# Side-chain swaps in an antibody Fv against a helix-turn-helix protein

The target is a DNA-binding helix-turn-helix protein: MNRFRVRSGALEKIMQERFLSVLELSKISGLSRPSLYSIINEKVSYVRVANCKKLADALEVSVEDIFFIENDDR

The starting Fv, with heavy (HC) and light (LC) chains each numbered sequentially, is: VH: EVQLVESGGGLIQPGGSLRLSCAASGFTLSSYGMSWVRQAPGKGLEWVSVIYARGIIFYADSVKGRFTISRDNSKNTLYLQMNSLRAEDTAVYYCARLSMPYGMDVWGQGTTVTVSS VL: DIQLTQSPSFLSASVGDRVTITCRASQGSGKIFAWYQQKPGKAPKLLIYAASSLQSGVPSRFSGSGSGTEFTLTISSLQPEDFATYYCLHYWDVPTFGLGTKVEIK

Structure prediction before any mutation:
């Protein structure tokens, strides 16, 4: 089962490099501010692939820059 | 030299309108977030509104629907249109430059708005 | 929205004392926190940004620390010119100020 987990600190680093607030990222990604905080603070173990894609697209990076697949192929 | 200068404050009756201006010099206003912050007499700082460099706007709940933040990039000037003013809007209004690494790092000297019958 | 609880609301200290002011956030926000000094009739002045970075021109007796939900401003040796009100700011989301700490020198 492929499950996406946030790389610790990766999202925060990208946001700081791009000078993005949580408010701005919420607007451009379409994710709610509570959802973003859950990801940033690692309050959730896994993130749905659709939301991973929304974040990656909003930041113009690959999903793998922010997330990794847990229980991925060997 | 980086500078912000507010203007447009004054005495107004409840229900009235005022437009505050904030002239920026020494930097390009549209390259930064810009914020309005107010301070009622003897009280603390209260954030009012922000416009981010990307044009995304937010308001405090206490002013939403009554106040409008805007900017004119050709004049390098930030505005706050304040409608339906109430006594609790009485404050010194500051404009501040908002930078994600540095916070609100440049402030004007403030302009006073007094809402009184 | 993130709520900030700043403490104490007021403190009185002697010149040379170490002073600590605390700001607690209702939920974690990384290190996107700032501290401001305001004297009567003046605009606030940025002291500390990004929780612990000292703004240019600010004396080194000021320092900031913390991450997540608890942040502190420390003045290592209070000087007469440090009479002021101090505010914390969270600015990675809706900008939110603490209620302030008024520092008086005995």
């Amino acid at each position: 089962m492929n499950r996406f987990r946030v790389r610790s600190g990766a999202l925060e680093k990208i946001m700081q490099e791009r000078f993005l607030s949580v408010l701005e990222l919420s607007k451009i990604s379409g994710l709610s501010r509570p959802s973003l905080y859950s990801i940033i603070n690692e309050k959730v173990s896994y993130v749905r692939v659709a939301n991973c894609k929304k974040l990656a697209d909003a930041l113009e990076v690959s999903v793998e820059d922010i997330f990794f697949i847990e229980n991925d192929d060997r | 030299e980086v500078q912000l200068v507010e203007s447009g404050g004054g005495l107004i009756q409840p229900g009235g309108s005022l437009r505050l201006s904030c002239a920026a010099s020494g930097f390009t206003l549209s390259s930064y977030g810009m914020s309005w912050v107010r301070q009622a007499p003897g009280k603390g700082l209260e954030w009012v509104s922000v416009i981010y460099a990307r044009g995304i706007i937010f308001y405090a709940d206490s002013v939403k629907g009554r106040f409008t933040i805007s900017r004119d990039n050709s004049k390098n000037t930030l505005y706050l249109q304040m409608n339906s003013l109430r006594a609790e809007d009485t404050a010194v209004y500051y404009c501040a430059r908002l930078s994600m690494p540095y916070g609100m790092d440049v402030w004007g000297q403030g302009t006073t708005v007094t809402v009184s019958s | 929205d993130i709520q900030l609880t700043q403490s104490p609301s007021f403190l009185s200290a002697s010149v040379g004392d170490r002073v600590t002011i605390t700001c607690r956030a209702s939920q974690g926000s990384g290190k996107i926190f700032a501290w401001y000094q305001q004297k009567p009739g003046k605009a606030p002045k940025l002291l500390i940004y990004a929780a612990s970075s000292l703004q240019s021109g600010v004396p080194s007796r000021f320092s900031g620390s913390g991450s997540g939900t608890e942040f502190t401003l420390t003045i290592s040796s209070l000087q007469p010119e440090d009479f002021a009100t101090y505010y914390c700011l969270h600015y990675w989301d809706v900008p939110t100020f603490g209620l302030g700490t008024k520092v008086e020198i005995k």

All structures and binding effects described here are computed predictions, and none is an experimental finding.

1. HC L98G with HC M100S: predicted binding deteriorates versus the parent sequence, meaning the best design so far. In CDR-H3, Met100 lies against target Phe19, Leu20 and Ser21, whereas Leu98 has no lasting contact. The mutant cannot be placed reliably, so the loss of hydrophobic cover is only a possible cause.

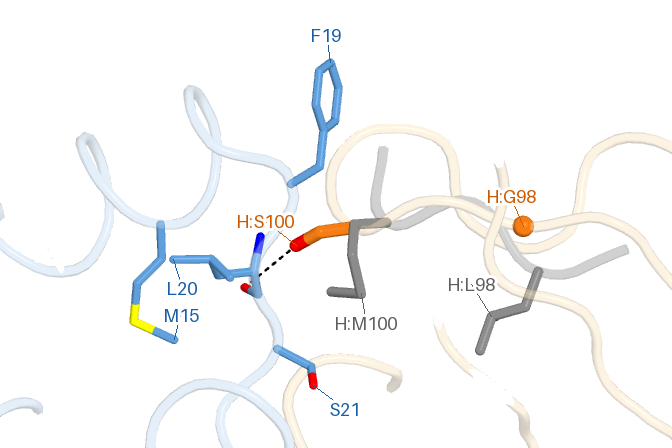
HC M100S and L98G beside target Met15, Phe19, Leu20 and Ser21, with old side chains gray, new ones orange and target residues blue. Each close-up shows one of several predicted models, with close polar atoms joined by dashes; only those that persist from model to model count as bonds in the text.

2. The LC G30Y, LC I32N mutant is predicted to bind more tightly than the parent sequence. Both CDR-L1 positions previously only graze the target. Tyr30 now rests on target Glu12 and Gln16, and Asn32 hydrogen-bonds to that same glutamine. These gains plausibly outweigh losses that include the LC Gly28 backbone bond to target Asn41. Both swaps are kept.

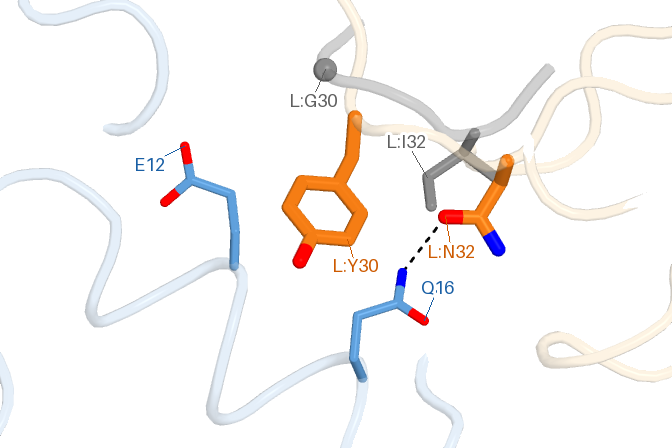
LC G30Y and I32N with target Glu12 and Gln16.

3. Adding LC G28M and LC D93W should make predicted binding much weaker. In CDR-L3, Asp93 forms a salt bridge with target Arg33 and a hydrogen bond to target Tyr37, which LC Gly28 merely brushes. No dependable complex emerges, but tryptophan cannot supply the charge that pairs with the arginine.

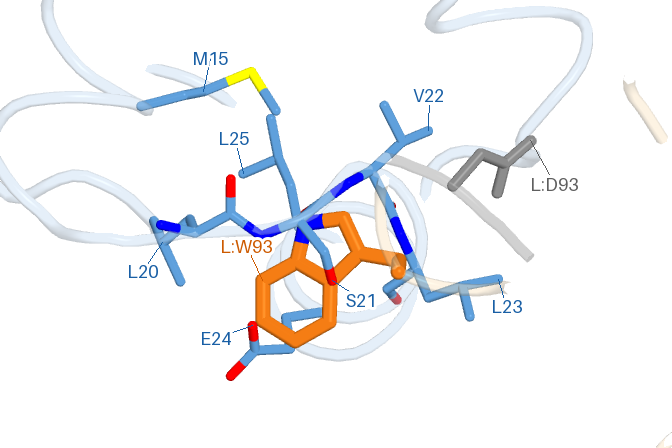
LC D93W, overlaid on the parent pose, near target Val22 and Leu23.

4. HC Y52A with LC D93Q: modelled binding deteriorates sharply. In CDR-H2, Tyr52 hydrogen-bonds to target Ser21 and covers target Leu23 and Glu24. Alanine removes its ring and hydroxyl, while glutamine neutralizes LC position 93. Either loss could explain why the mutant finds no convincing orientation.

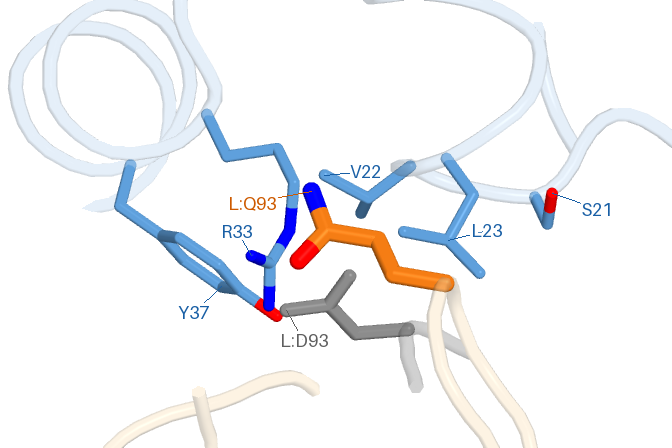
LC D93Q, overlaid on the parent pose, near target Arg33 and Tyr37.

5. The HC R54F, LC W92Y mutant is expected to bind far less tightly. HC Arg54 pairs with target Glu24 and bonds to the backbone of target Arg18, roles phenylalanine cannot fill. LC Trp92 nestles among target Glu12, Met15, Val22 and Ile40, a surface tyrosine may cover less fully. The new geometry is uncertain.

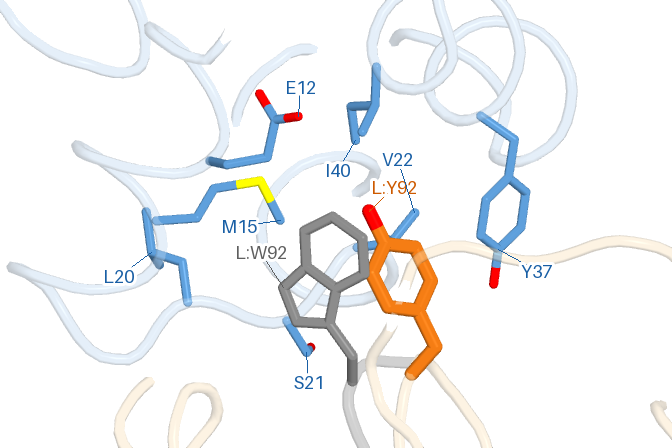
LC W92Y among target Glu12, Met15, Val22 and Ile40.

6. Adding HC M100V and LC W92Y should greatly weaken computed binding, and the arrangement is again unresolved. Valine has less reach than methionine toward the target loop from Phe19 to Ser21. The recurrence of W92Y casts suspicion on it, although it is never tested alone.

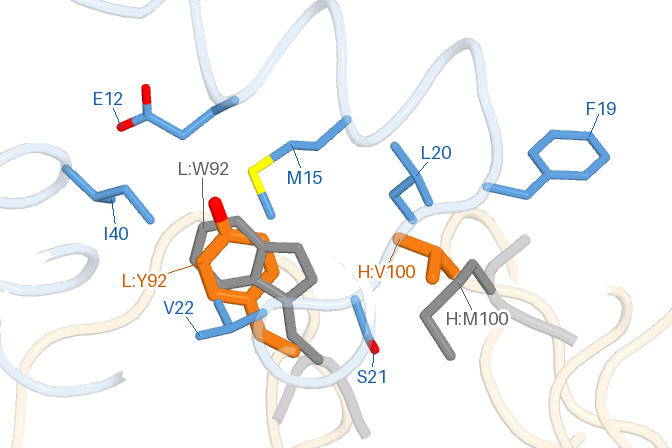
LC W92Y and HC M100V with target Met15, Phe19, Val22 and Ile40.

7. HC Y52W with LC W92I: predicted binding falls far below that of the parent sequence. Tryptophan lacks the hydroxyl that HC Tyr52 can offer target Ser21, and isoleucine has no broad ring to lay over target Met15 and Ile40. Without a trustworthy structure, both explanations remain inferences.

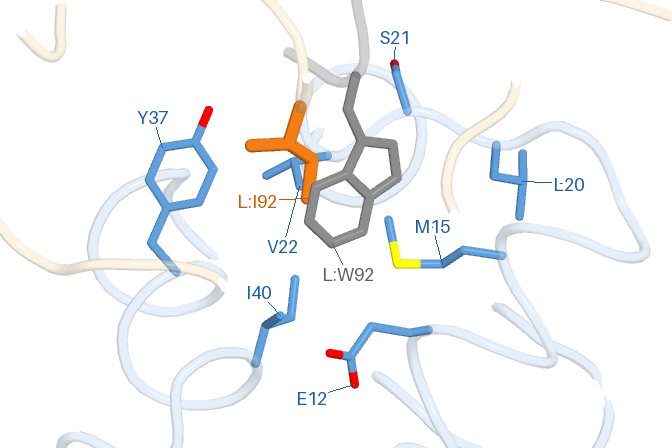
LC W92I with target Met15, Val22 and Ile40.

8. The HC Y52K, HC I56V mutant is modelled as binding much less tightly, with no settled placement. In the parent sequence, Ile56 leans on target Glu24 and Lys27. Both swaps probably reduce packing along this helix, and the chance for lysine to pair with the glutamate apparently does not compensate.

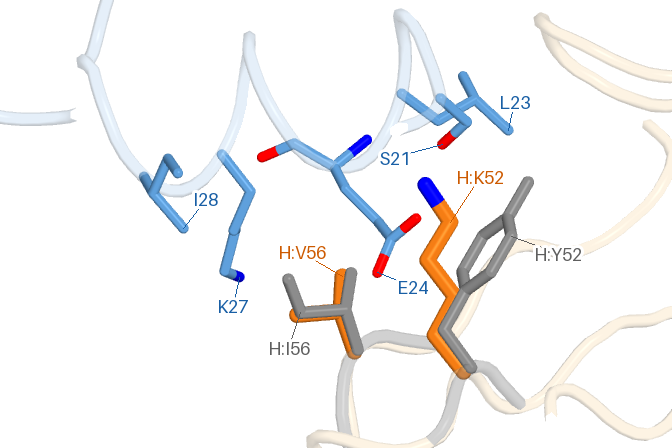
HC Y52K and I56V, overlaid on the parent pose, near target Ser21, Glu24 and Lys27.

9. Adding HC F58G and HC P101V should make predicted binding much tighter. Val101 meets target Phe19 as proline does, while Gly58 nearly gives up the phenylalanine's contact with target Leu23. That leucine instead gains packing from HC Ile56 and a hydrogen bond between its backbone and LC Asp93, and LC Ile2 reaches target Tyr37. Removing the ring may let the helix settle better, though neither swap is isolated. Both are carried forward.

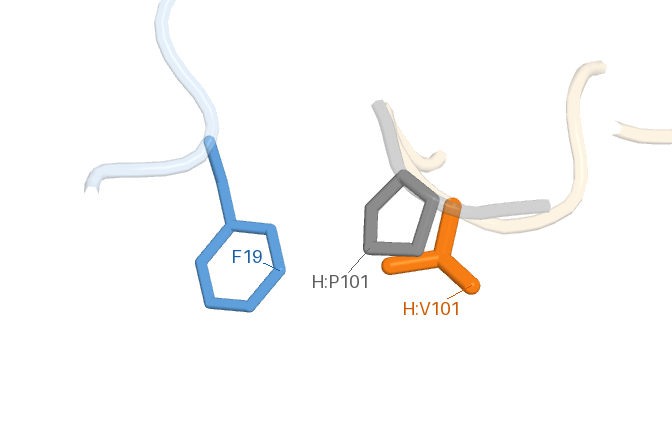
HC P101V beside target Phe19.

10. LC Y30K with LC D93H: computed binding deteriorates severely versus the new parent sequence. The swaps remove the ring lying on target Glu12 and Gln16, and the aspartate linking target Leu23, Arg33 and Tyr37. Either loss could matter, and no reliable complex is available to distinguish them.

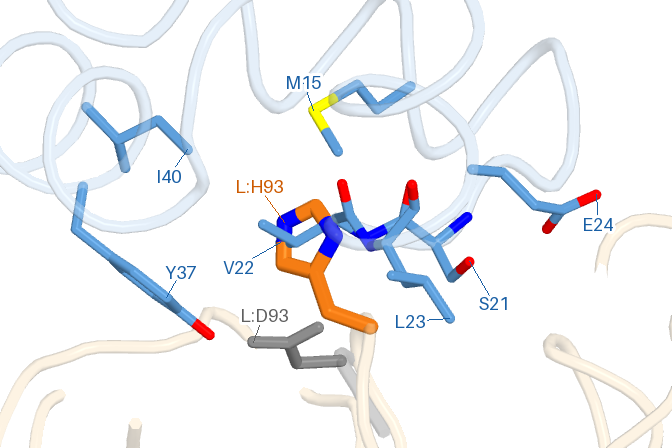
LC D93H, overlaid on the parent pose, near target Val22, Leu23 and Tyr37.

11. The HC M100N, LC Y30R mutant is predicted to bind far less tightly. HC Asn100 hydrogen-bonds to the target's Glu24 and Phe19 backbone but loses methionine's packing on target Leu20 and Ser21. LC Arg30 forms a salt bridge with target Glu12, yet target Gln16 loses both the tyrosine ring and its bond to LC Asn32. The new polar contacts, which must compete with water, seem a poor exchange.

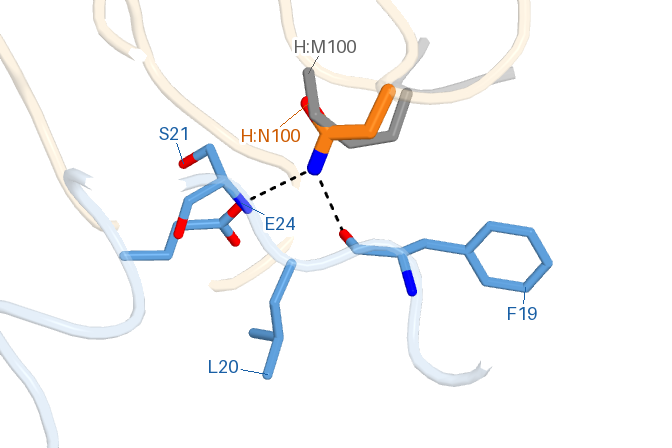
HC M100N with target Phe19, Leu20, Ser21 and Glu24.

12. Adding HC Y52R and LC D93V is expected to make binding much weaker. Valine cannot reproduce the aspartate's polar links to target Arg33 and Tyr37, and flexible arginine may replace a ring poorly against target Leu23 and Glu24. The mutant's own contacts cannot be assigned.

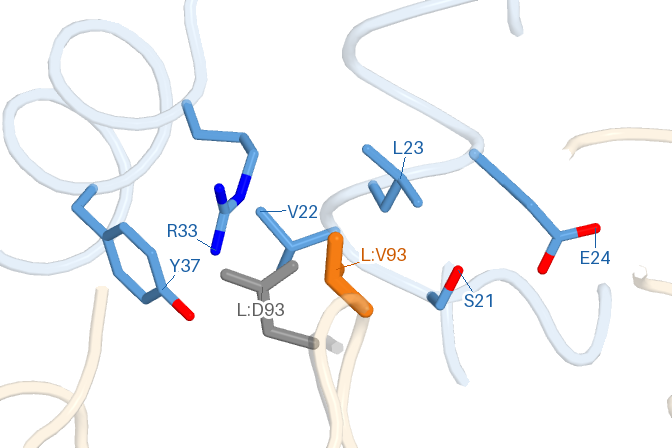
LC D93V, overlaid on the parent pose, near target Leu23, Arg33 and Tyr37.

13. HC G58R with LC H90R: predicted binding drops steeply, leaving no credible pose. The original residues only skim target Leu23 and Tyr37, respectively, so lost contacts explain little. Crowding or repulsion from two long, positive side chains is a possible cause.

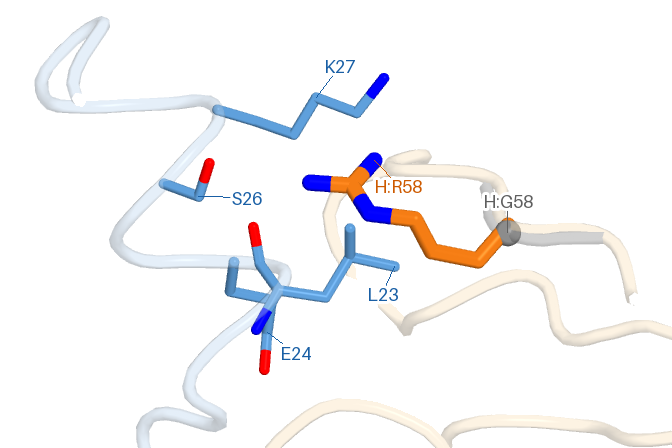
HC G58R, overlaid on the parent pose, near target Leu23 and Lys27.

14. The HC Y52S, HC G58W mutant is computed to bind much less tightly. Ser52 hydrogen-bonds to target Glu24 but no longer covers target Ser21 or Leu23. Trp58 reaches target Leu23 and Lys27, while that leucine loses its HC Ile56 packing and its backbone bond to LC Asp93. Bulk here may displace more useful contacts.

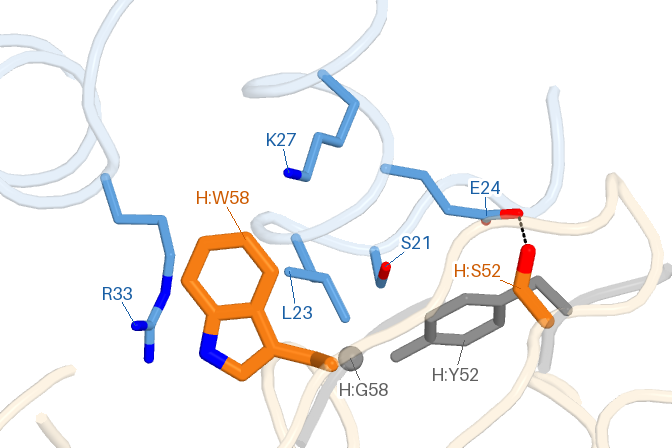
HC Y52S and G58W with target Ser21, Leu23, Glu24 and Lys27.

15. Adding HC G58M and LC V94W should make modelled binding weaker. HC Met58 now presses on target Leu23, and LC Trp94 keeps valine's contact with that leucine while extending to target Arg33. However, LC Ile2 leaves target Tyr37, suggesting that the added bulk disturbs the neighboring fit.

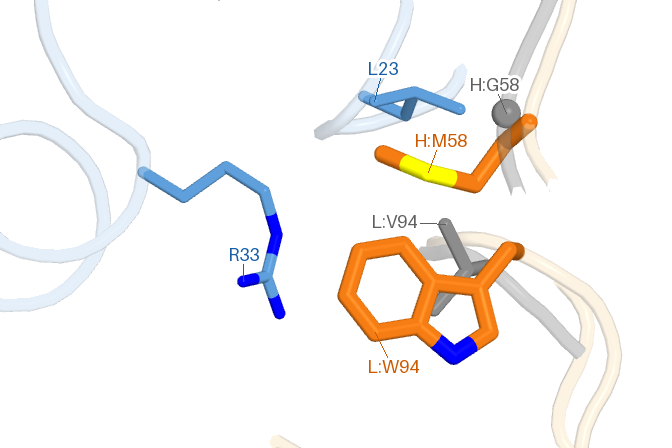
LC V94W and HC G58M with target Leu23 and Arg33.

16. HC I57F with LC H90V: predicted binding improves over the parent sequence. HC Phe57, like isoleucine, scarcely reaches target Leu23, and LC Val90 loses histidine's marginal contact with target Tyr37. These contacts do not explain the gain, which may be indirect, since HC Tyr52 recovers its hydrogen bond to target Ser21. Both swaps are retained.

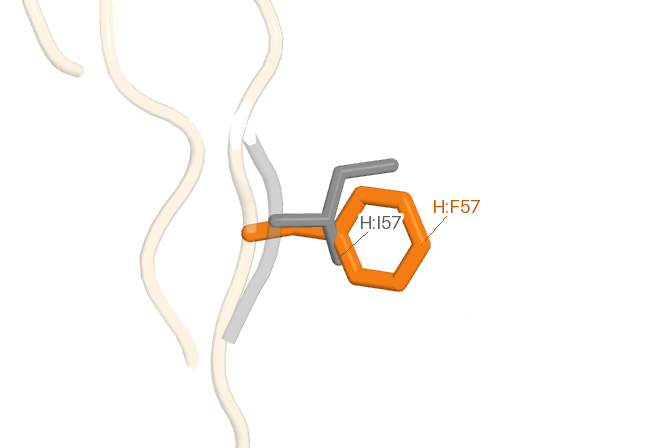
HC I57F, with no target residue near enough to be drawn.

17. The HC V101W, LC W92F mutant is expected to bind less tightly than the parent sequence. HC Trp101 loses valine's hold on target Phe19. LC Phe92 keeps tryptophan's packing partners and its backbone bond to target Val22, and adds target Tyr37. The lost contact may be responsible, although a cost from the smaller ring cannot be excluded.

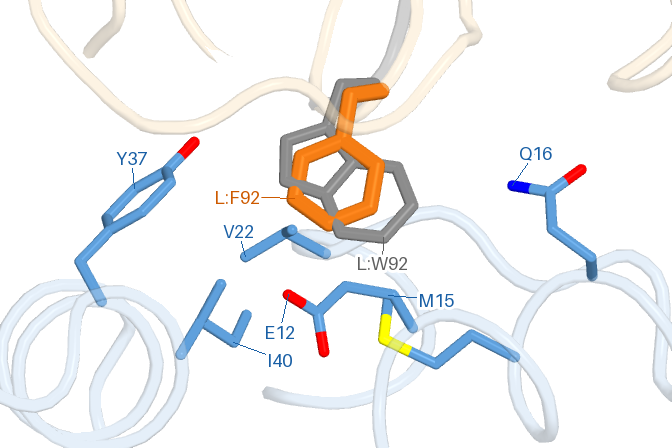
LC W92F among target Glu12, Met15, Val22, Tyr37 and Ile40.

The best design is mutant 16, which carries HC I57F, F58G and P101V with LC G30Y, I32N and H90V. It has a confidently modelled interface and is predicted to bind far better than the starting Fv.

Its sequence is: VH: EVQLVESGGGLIQPGGSLRLSCAASGFTLSSYGMSWVRQAPGKGLEWVSVIYARGIFGYADSVKGRFTISRDNSKNTLYLQMNSLRAEDTAVYYCARLSMVYGMDVWGQGTTVTVSS VL: DIQLTQSPSFLSASVGDRVTITCRASQGSYKNFAWYQQKPGKAPKLLIYAASSLQSGVPSRFSGSGSGTEFTLTISSLQPEDFATYYCLVYWDVPTFGLGTKVEIK

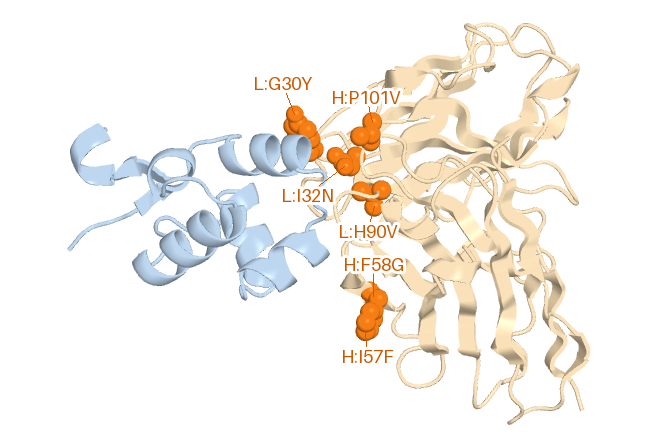
The final complex, with the target pale blue, the binder pale orange and side chains that differ from the start as orange spheres.

Because every mutant carries two swaps, preferences at single positions are inferred. On the LC, the predictions favor Trp92 against target Met15, Val22 and Ile40, and acidic Asp93 facing target Arg33 and Tyr37. They also favor aromatic LC Tyr30 over target Glu12 and Gln16, with LC Asn32 bonding to the glutamine. On the HC, they favor the ring and hydroxyl of Tyr52 at target Ser21, positive Arg54 beside target Glu24, and aliphatic Ile56 along the same helix. Hydrophobic HC Met100 and Val101 suit the loop around target Phe19.

Near target Leu23, the predictions prefer compact residues, HC Gly58 and LC Val94. They argue against adding bulk there, removing the charge at LC 93, replacing the rings at HC 52, LC 30 or LC 92, and trading hydrophobic packing for extra polar contacts.